A phenylalanine sits just past a serine-glycine-lysine turn in the target, a ubiquitin-like domain-containing protein from Chlamydomonadales. A nanobody is modelled against this turn and the neighbouring strands. All structures and binding outcomes here are computed predictions, with no experiment behind them.

The target sequence is: MDEGESINVRFRHAAGDLGPFAFSEASSVQVLKDKVFAEWPKDGLWSKEPPSQPADVRLIISGKFLDSAKQLKEYKRDMGEVKPDTVVTMLVHIRPQPAPTKQQGTQTPQKQEQKGCGCIIC

The starting nanobody is: QVQLQESGGGLVQAGGSLRLSCAVSGIDSNKLVFYWYRQAPGKQRELVAIITNDGETDYADSAKGRFTISRDNTKNTVYLQMDNLKPEDTAVYYCNAVYNLRFYWGQGTQVTVSS

Co-folded model of the target and the binder:
Amino acid sequence: MDEGESINVRFRHAAGDLGPFAFSEASSVQVLKDKVFAEWPKDGLWSKEPPSQPADVRLIISGKFLDSAKQLKEYKRDMGEVKPDTVVTMLVHIRPQPAPTKQQGTQTPQKQEQKGCGCIIC
Amino acid sequence: QVQLQESGGGLVQAGGSLRLSCAVSGIDSNKLVFYWYRQAPGKQRELVAIITNDGETDYADSAKGRFTISRDNTKNTVYLQMDNLKPEDTAVYYCNAVYNLRFYWGQGTQVTVSS
């Protein structure tokens, strides 16, 4: 039987730690990713690898990626002994910057005289 | 004392290939998450590839289709196979591993791709 317990999670990155923050054990991993994205510091070492969107945040526990659609409680076996005051630590992997969105705003200047290529315009 | 040592870098012509190795000592590699990073002069360090302890991988868009990260736990070694190299791949490549929530870095190996 699940009581909908709250789990305190700290997110560890080479730039430092975020949190801890409390989440319902019924929260999806996506909720955690959204929180990490929203709380990502904008200064110091954190500004060197920022996520551009929540999907860029990938979480790791016990050396394995978490599936965004699964609930946090599905990973309880990977958390070790979890008491109400325990802080579970997850690693944060930030997906490398994807290729720039071609049409969303940066590549529409009229400066494309010689670049006429999809590859041709480029 | 976990130690990572990269090797396999060097000078290569555009279109060529290199295989980087990262030898691990001081711990059993099967428990590690491994990364390859690179840093070109004047640019920020960027992730190239990651391999989890169960073998799942992810790649930077700039590396997809050209680079392959792999591991051989019997040799305590992680590899980065780099094919179809381009001048913009020129950088120092670093092996990075995470064990027990601690980060370990190698010293880096230079890859230079001439046009």
């Amino acid at each position: 039987m699940d009581e909908g317990e709250s789990i305190n999670v700290r997110f560890r990155h080479a730039a430092g730690d975020l949190g801890p923050f409390a989440f319902s054990e019924a929260s999806s991993v996506q909720v955690l990713k959204d929180k990490v994205f929203a709380e990502w510091p904008k200064d110091g070492l954190w500004s060197k690898e920022p996520p551009s969107q929540p999907a860029d945040v990938r979480l790791i526990i016990s050396g394995k990626f978490l599936d965004s659609a699964k609930q946090l409680k599905e990973y309880k076996r990977d958390m070790g002994e979890v008491k109400p005051d325990t802080v579970v630590t997850m690693l944060v992997h930030i997906r490398p910057q994807p290729a720039p969105t071609k049409q969303q705003g940066t590549q529409t200047p009229q400066k494309q005289e010689q670049k006429g290529c999809g590859c041709i315009i480029c | 004392q976990v130690q990572l040592q990269e090797s396999g870098g060097g000078l290569v012509q555009a279109g060529g290939s290199l295989r980087l190795s990262c030898a691990v000592s001081g711990i059993d590699s099967n428990k590690l998450v491994f990364y390859w990073y690179r840093q070109a002069p004047g640019k920020q360090r960027e992730l190239v590839a990651i391999i989890t302890n169960d073998g799942e991988t992810d790649y930077a868009d700039s590396a997809k289709g050209r680079f392959t990260i792999s591991r051989d736990n019997t040799k305590n070694t992680v590899y980065l196979q780099m094919d179809n190299l381009k001048p913009e791949d020129t950088a120092v490549y670093y092996c990075n591993a995470v064990y027990n929530l601690r980060f370990y870095w190698g010293q880096g190996t230079q890859v230079t791709v001439s046009s």

Numbering runs sequentially along each chain and follows no antibody scheme. Substitutions are always in the binder, and each candidate is compared with the parent, the best design so far.

The binder's Asp58, in CDR2, forms a salt bridge with the target's Arg58 and a hydrogen bond to its His93. Would D58T likely compromise the binder's hold? Yes, the predicted hold is far weaker, and the starting design remains the parent. No reliable pose emerges, probably because a short, neutral threonine cannot replace a carboxylate beside this basic patch.

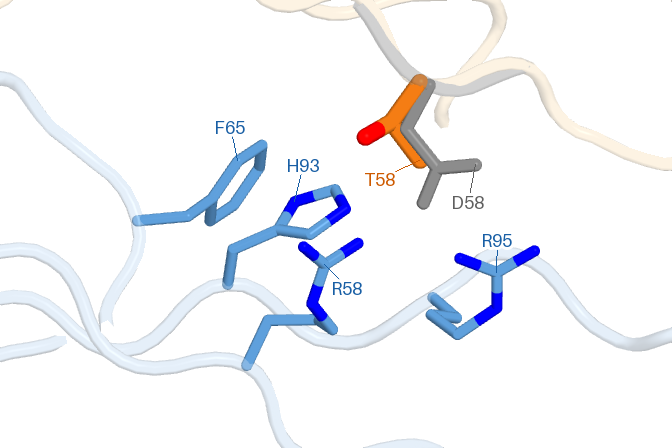
D58T is laid onto the parent's pose near target Arg58, His93 and Arg95, with the old side chain gray, the new one orange and target residues blue. In every panel, a dashed line is a polar contact in that particular model; the text counts only contacts that most of the models share.

Lys31, in CDR1, has no steady contact with the target. How does K31F look for binding? Very promising: predicted binding improves greatly, and this candidate becomes the parent. Phe31 makes no steady contact either. Elsewhere, binder Val33 gains target Ile60 and binder Gln44 gains target Lys48, while binder Asn53 loses a hydrogen bond to the Ser62 backbone. The contacts at position 31 do not explain the gain, which may be indirect.

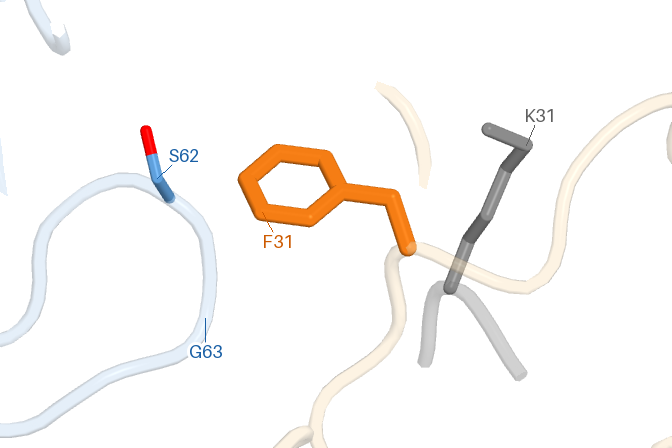
K31F is shown near target Ser62 and Gly63.

Tyr35, in CDR1, grazes the target's His93, while Leu101, in CDR3, rests on Thr89 and hydrogen-bonds to Arg12 through its backbone. Does Y35M/L101K undermine what the parent does well? Yes, predicted binding falls, and the parent stays. Met35 finds no steady partner, and Lys101 keeps Thr89 but loses the hydrogen bond. A positive charge near Arg12 may be unwelcome, though either substitution could be responsible.

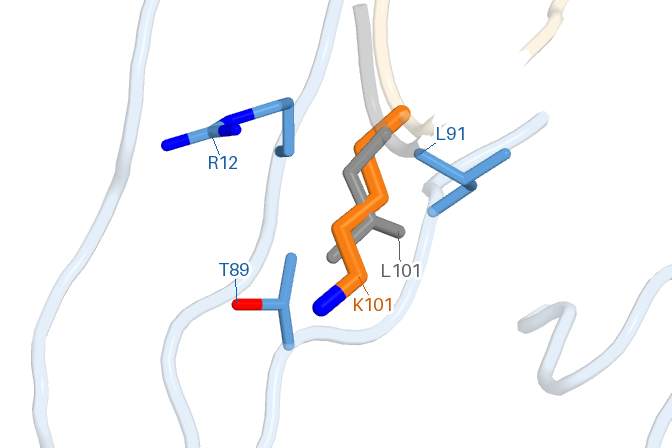
L101K is shown with target Arg12, Thr89 and Leu91.

Phe31 has no steady partner, and Leu101 meets the target's Arg12 and Thr89. Does F31T/L101V leave the target bound more firmly? No, about as firmly in the prediction, so the parent is retained. Thr31 brushes target Ser62 and Gly63, Val101 keeps the leucine's contacts, and binder Asn53 regains its bond to Ser62. A smaller hydrophobic residue appears sufficient at 101.

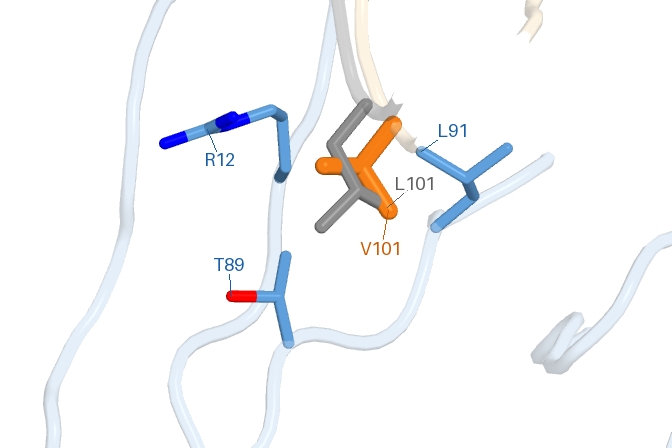
L101V is shown with target Arg12, Thr89 and Leu91.

Asn53, in CDR2, lies against the target's Gly63, and their backbones share a hydrogen bond. Would N53A compromise the hold? Unlikely; the predicted hold stays about the same, and the parent is unchanged. Ala53 preserves both interactions, which suggests that the main chain does the work here.

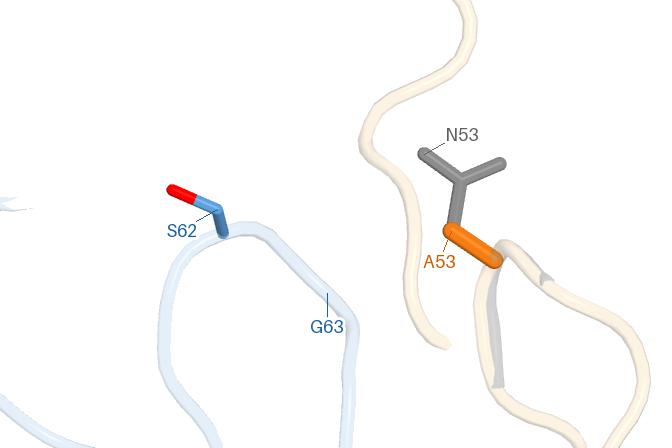
N53A is shown beside target Ser62 and Gly63.

Tyr59, in CDR2, only skims the target's Pro96. How does Y59F look for binding? Unremarkable, with predicted binding about level, and it is not carried forward. Phe59 skims the same proline, although the pose shifts and binder Gln44 leaves target Lys48. Neither the hydroxyl nor that peripheral contact seems essential.

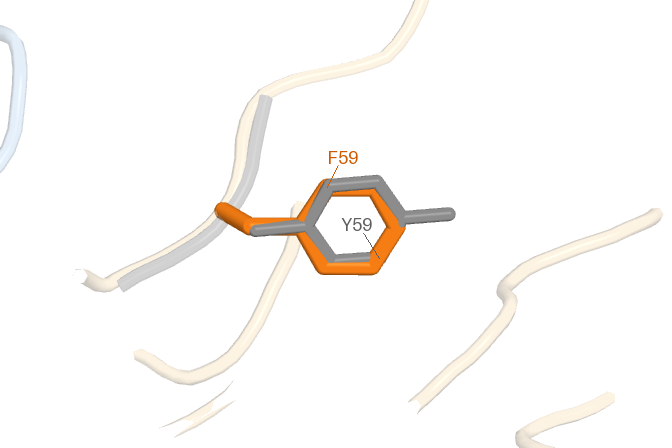
Y59F is shown with the old binder laid onto the new pose and no target residue close enough to draw.

Val33, in CDR1, nestles against the target's Ile60 and Gly63. Does V33N undermine the parent's fit? Yes, predicted binding drops sharply, and the parent stands. The model finds no dependable pose. A polar amide is probably a poor match for this nonpolar spot, where it would shed water without gaining good hydrogen bonds.

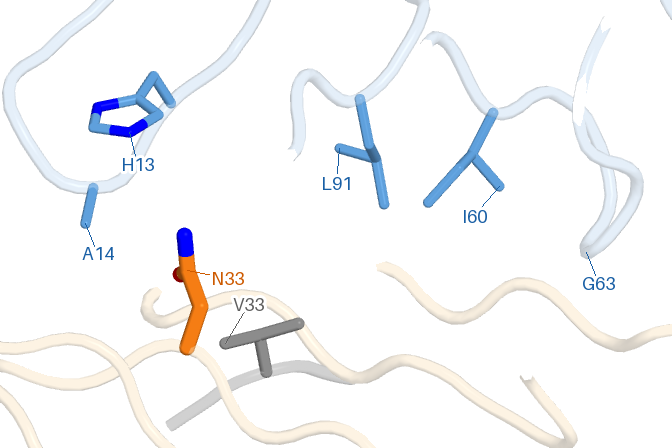
V33N is shown near target Ile60, Gly63 and Leu91.

With Val33 again starting against target Ile60 and Gly63, does V33I leave the target bound more firmly? No, it is predicted to be bound far less firmly, so valine stays. Ile33 touches the same residues, and the contacts alone do not explain the loss. The space may be too tight for an extra carbon.

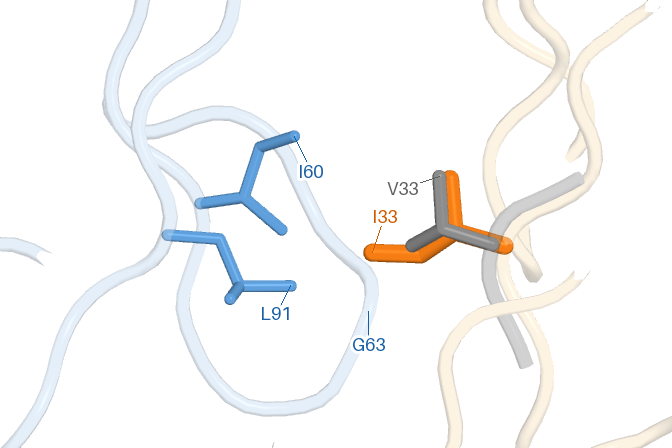
V33I is shown with target Ile60, Gly63 and Leu91.

Phe31 lacks a steady contact, and Thr52, in CDR2, leans on the target's Phe65. Would F31N/T52V compromise the hold? Unlikely; the predicted hold tightens, and this candidate becomes the parent. Asn31 brushes target Ser62 and Gly63, and Val52 reaches Ile60 as well as Phe65, while binder Val33 loses Gly63. Trading a hydroxyl for a methyl plausibly suits these hydrophobic neighbours, but the two substitutions are not tested apart.

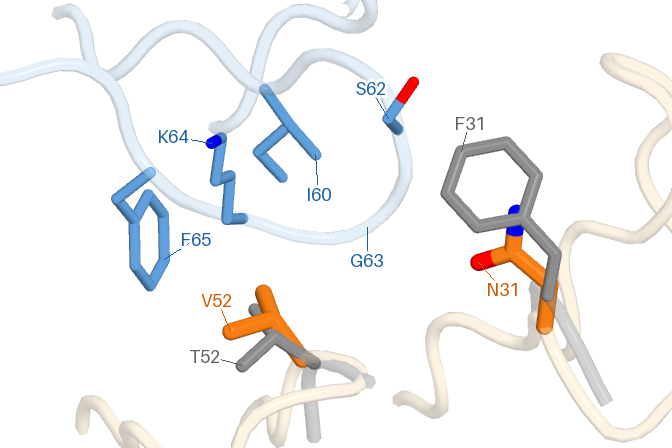
F31N/T52V is shown with target Ile60, Ser62, Gly63 and Phe65.

Val33 now rests on the target's Ile60, and Asn53 pairs with the Gly63 backbone. How does V33S/N53T look for binding? Very poor; predicted binding deteriorates badly, and the parent is kept. No trustworthy pose is found. Since position 53 has tolerated alanine, the small, polar Ser33 is the likelier cause, although branched Thr53 could also disturb the loop.

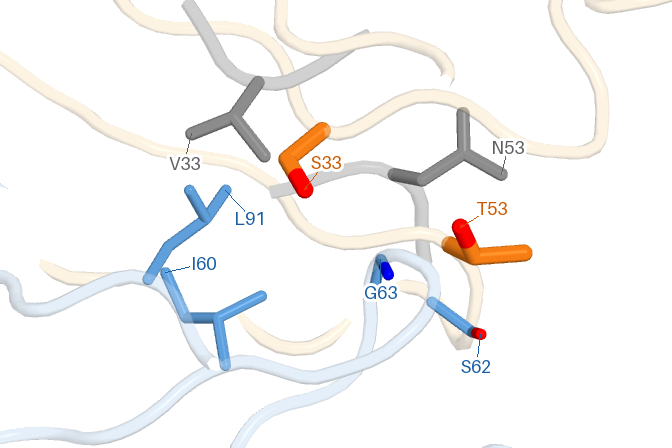
V33S/N53T is shown near target Ile60, Ser62, Gly63 and Leu91.

Does V33Y, replacing the valine that meets target Ile60, undermine the parent's fit? Yes, severely in the prediction, and the parent stays. The candidate has no convincing pose. A large ring probably crowds the target's surface, consistent with a site selective for both size and nonpolar character.

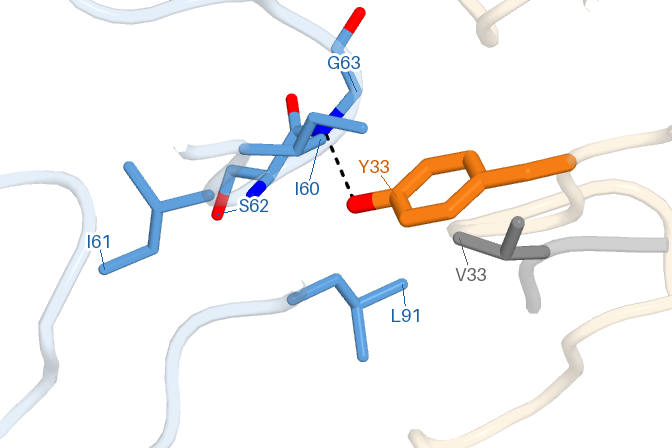
V33Y is shown near target Ile60, Gly63 and Leu91.

Asn30, in CDR1, has no steady partner, while Val98, in CDR3, touches the target's Leu91. Does N30G/V98F leave the target bound more firmly? Yes, more firmly by prediction, and it becomes the parent. Gly30 makes no steady contact, but Phe98 spans target Leu91 and Arg12. Binder Phe103 trades Arg12 for Leu91, and binder Val33 loses Ile60. The ring may cover the strand surface better than valine does, though glycine could also help by changing the shape of CDR1.

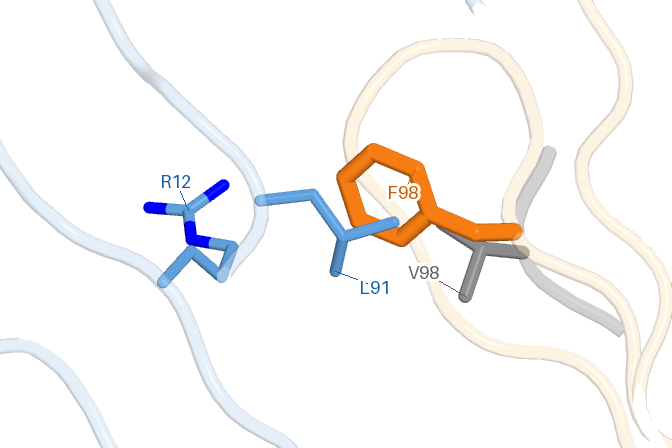
V98F is shown with target Arg12 and Leu91.

In this parent, Asn31 touches the target's Ser62, Val52 its Ile60 and Phe65, and Phe98 its Arg12 and Leu91. Would N31D/V52I/F98V compromise the hold? Yes, the predicted hold is much weaker, and the candidate is dropped. Asp31 only grazes the turn, Ile52 leaves Ile60 for Gly63 and Lys64 while keeping Phe65, and Val98 loses Arg12. Binder Asp54 gains a backbone hydrogen bond with Gly63. Reduced hydrophobic cover may contribute, but no single substitution can be blamed.

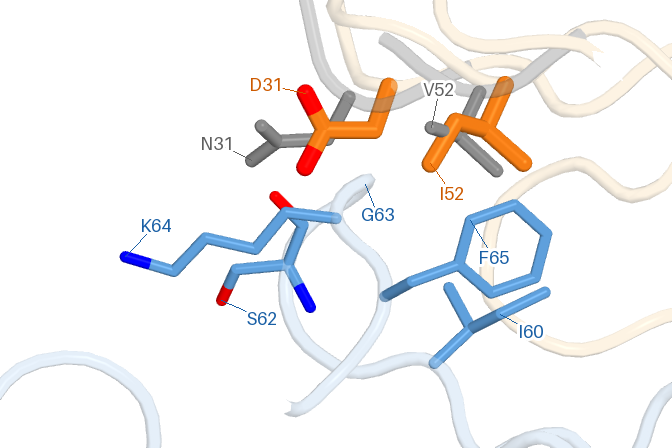
N31D/V52I is shown with target Ile60, Ser62, Gly63, Lys64 and Phe65.

Asn31 lies against the target's Ser62, and Asn53 against its Gly63. How does N31F/N53D look for binding? Neutral, with little predicted change, so the parent remains. The pose shifts, Phe31 touches both Ser62 and Gly63, and Asp53 keeps the backbone hydrogen bond. This again suggests that the side chain at 53 matters less than its backbone.

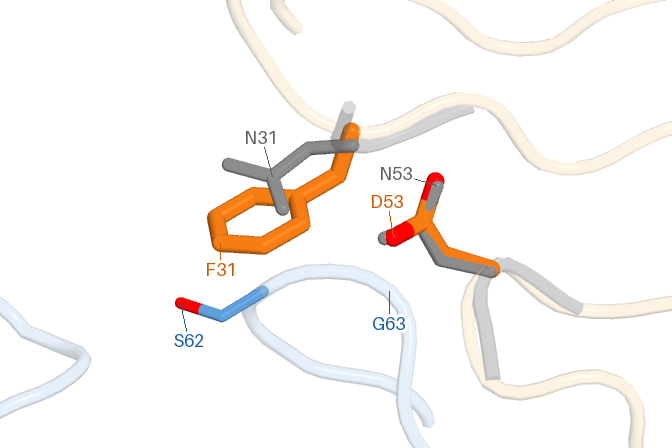
N31F/N53D is shown near target Ser62 and Gly63, with the old binder laid onto the new pose.

Phe98 covers the target's Arg12 and Leu91, and Phe103, also in CDR3, covers His13, Ala14 and Leu91. Does F98Y/F103I undermine what the parent does well? Yes, binding is predicted to weaken, and both phenylalanines stay. Tyr98 retains only Leu91 and Ile103 only Ala14, while binder Asp58 loses the salt bridge it makes with target Arg95 in the parent. The original rings probably fill this surface more completely.

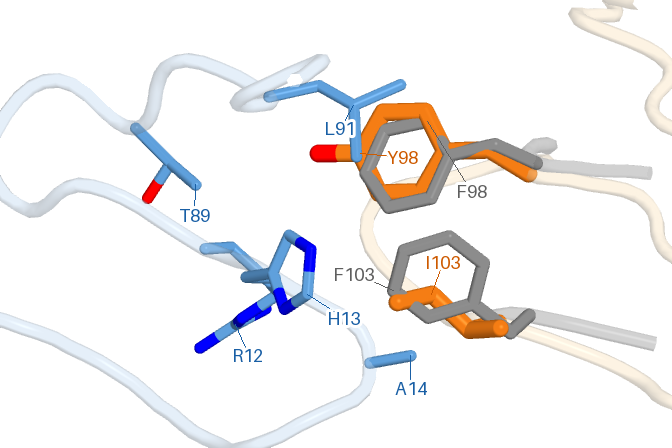
F98Y/F103I is shown with target Arg12, His13, Ala14 and Leu91.

Asn31 contacts the target's Ser62, Tyr35 just reaches Leu91, and Val52 meets Ile60 and Phe65. Does N31F/Y35W/V52T leave the target bound more firmly? Yes, predicted binding is firmer, and this candidate becomes the parent. Phe31 keeps Ser62, Thr52 keeps only Phe65, and Trp35 presses on Leu91 while hydrogen-bonding to His93. Binder Val33 recovers Ile60 and Gly63, binder Asp54 gains Lys64, and binder Asp58 loses its bond to His93. The indole, with a broad face and a hydrogen-bond donor, is a plausible contributor, though it is not tested alone.

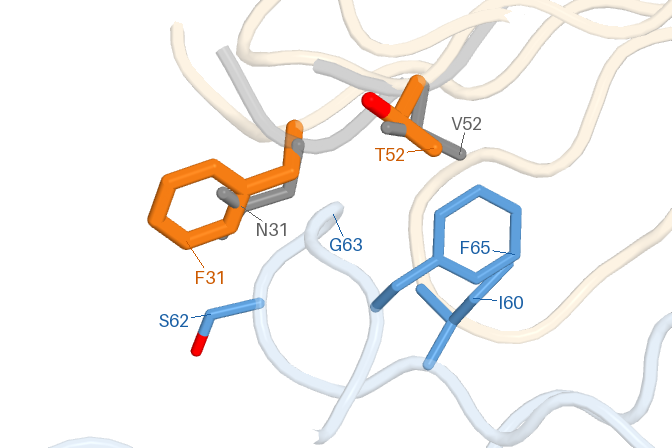
N31F/V52T is shown with target Ile60, Ser62, Gly63 and Phe65, with the old binder laid onto the new pose.

In CDR2, Ile50 sits on the target's His93, Asp58 pairs with Arg95, and Tyr59 skims Pro96. Would I50L/D58Y/Y59R compromise the hold? Yes, the predicted loss is large, and the parent is retained. Leu50 touches Phe65 and His93, Tyr58 lies on Arg95 and Pro96 without a salt bridge, and Arg59 brushes target Lys115. Binder Val33 loses Ile60, and binder Trp35 and Tyr37 lose hydrogen bonds to His93 and Glu49, respectively. Removing the acid at 58 is a likely factor, as with D58T, but the other substitutions may share the blame.

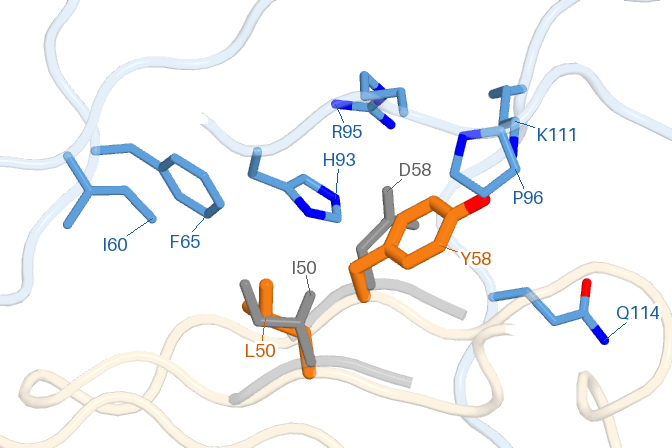
I50L/D58Y is shown with target Phe65, His93, Arg95 and Pro96.

Asp54, in CDR2, lies against the target's Lys64, and Phe98 against Arg12 and Leu91. How does D54A/F98V look for binding? Poor; predicted binding declines, and the parent stands. Ala54 trades Lys64 for a backbone hydrogen bond with Gly63, and binder Glu56 gains a bond to the Phe65 backbone. However, Val98 loses Arg12, binder Val33 and Trp35 both lose Leu91, and Val33 also leaves Gly63. The new hydrogen bonds apparently do not offset the lost packing.

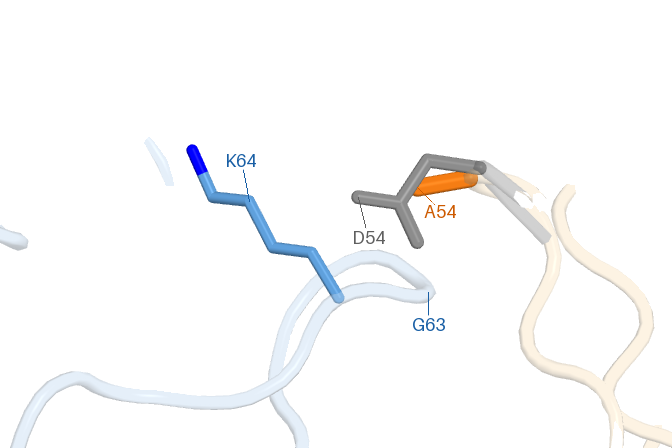
D54A is shown with target Gly63 and Lys64.

Phe31 touches the target's Ser62, Asp54 its Lys64, and Phe98 its Arg12 and Leu91. Does F31S/D54A/F98V undermine the parent's fit? Yes, predicted binding falls steeply, and the parent is kept. No credible pose remains. Only F31S separates this candidate from the previous one, so Phe31 seems to help in this weakened background, even though threonine and asparagine are accommodated in others.

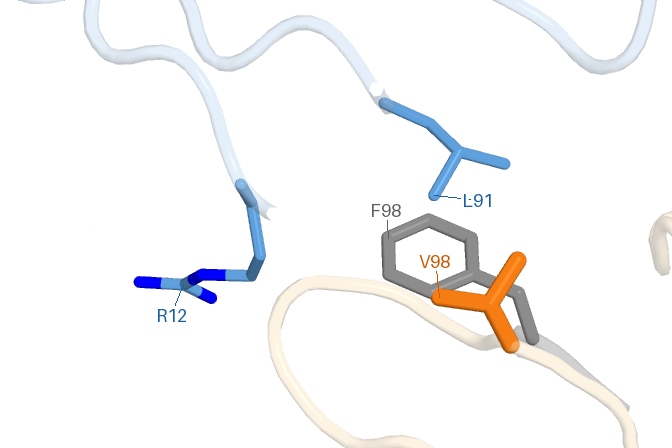
F98V is laid onto the parent's pose near target Arg12 and Leu91.

The best design overall carries N30G/K31F/Y35W/V98F relative to the start. It is predicted to bind far better than the starting nanobody, with a confidently modelled interface.

Its sequence is: QVQLQESGGGLVQAGGSLRLSCAVSGIDSGFLVFWWYRQAPGKQRELVAIITNDGETDYADSAKGRFTISRDNTKNTVYLQMDNLKPEDTAVYYCNAFYNLRFYWGQGTQVTVSS

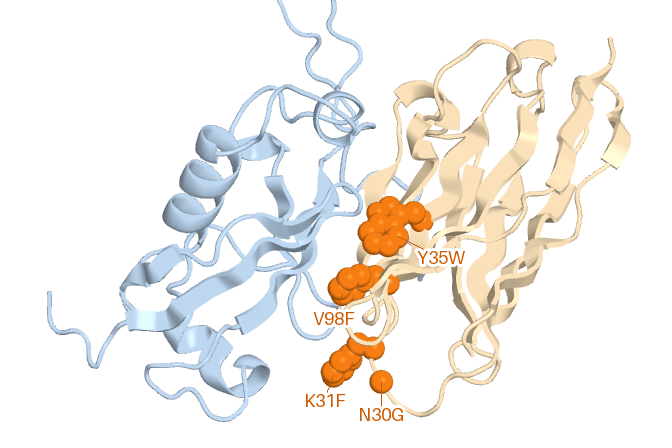
The final complex shows the target in pale blue and the binder in pale orange, with side chains that differ from the start as orange spheres.

Against this target, the predictions favor hydrophobic cover over Ile60, Leu91 and their neighbours. The binder's position 33 wants valine, as larger and more polar replacements all fare badly. The best design surrounds target Leu91 with Val33, Trp35, Phe98 and Phe103, the tryptophan also bonding to His93 and the phenylalanines reaching Arg12, although these aromatics are only tested alongside other substitutions. Leucine or valine suits binder position 101 beside target Thr89, and threonine or valine suits position 52 beside target Phe65.

The predictions also favor an acid at binder position 58, facing the target's Arg58 and Arg95, with binder Glu56 pairing with Arg58 in the best design. Position 53 supplies a backbone hydrogen bond to target Gly63 and accepts asparagine, alanine or aspartate. Position 31 does much better with phenylalanine than with the original lysine, though some neutral polar residues also serve. The changes to avoid are replacing Val33, removing the charge at 58 and, less certainly, shrinking the CDR3 rings or placing lysine at 101.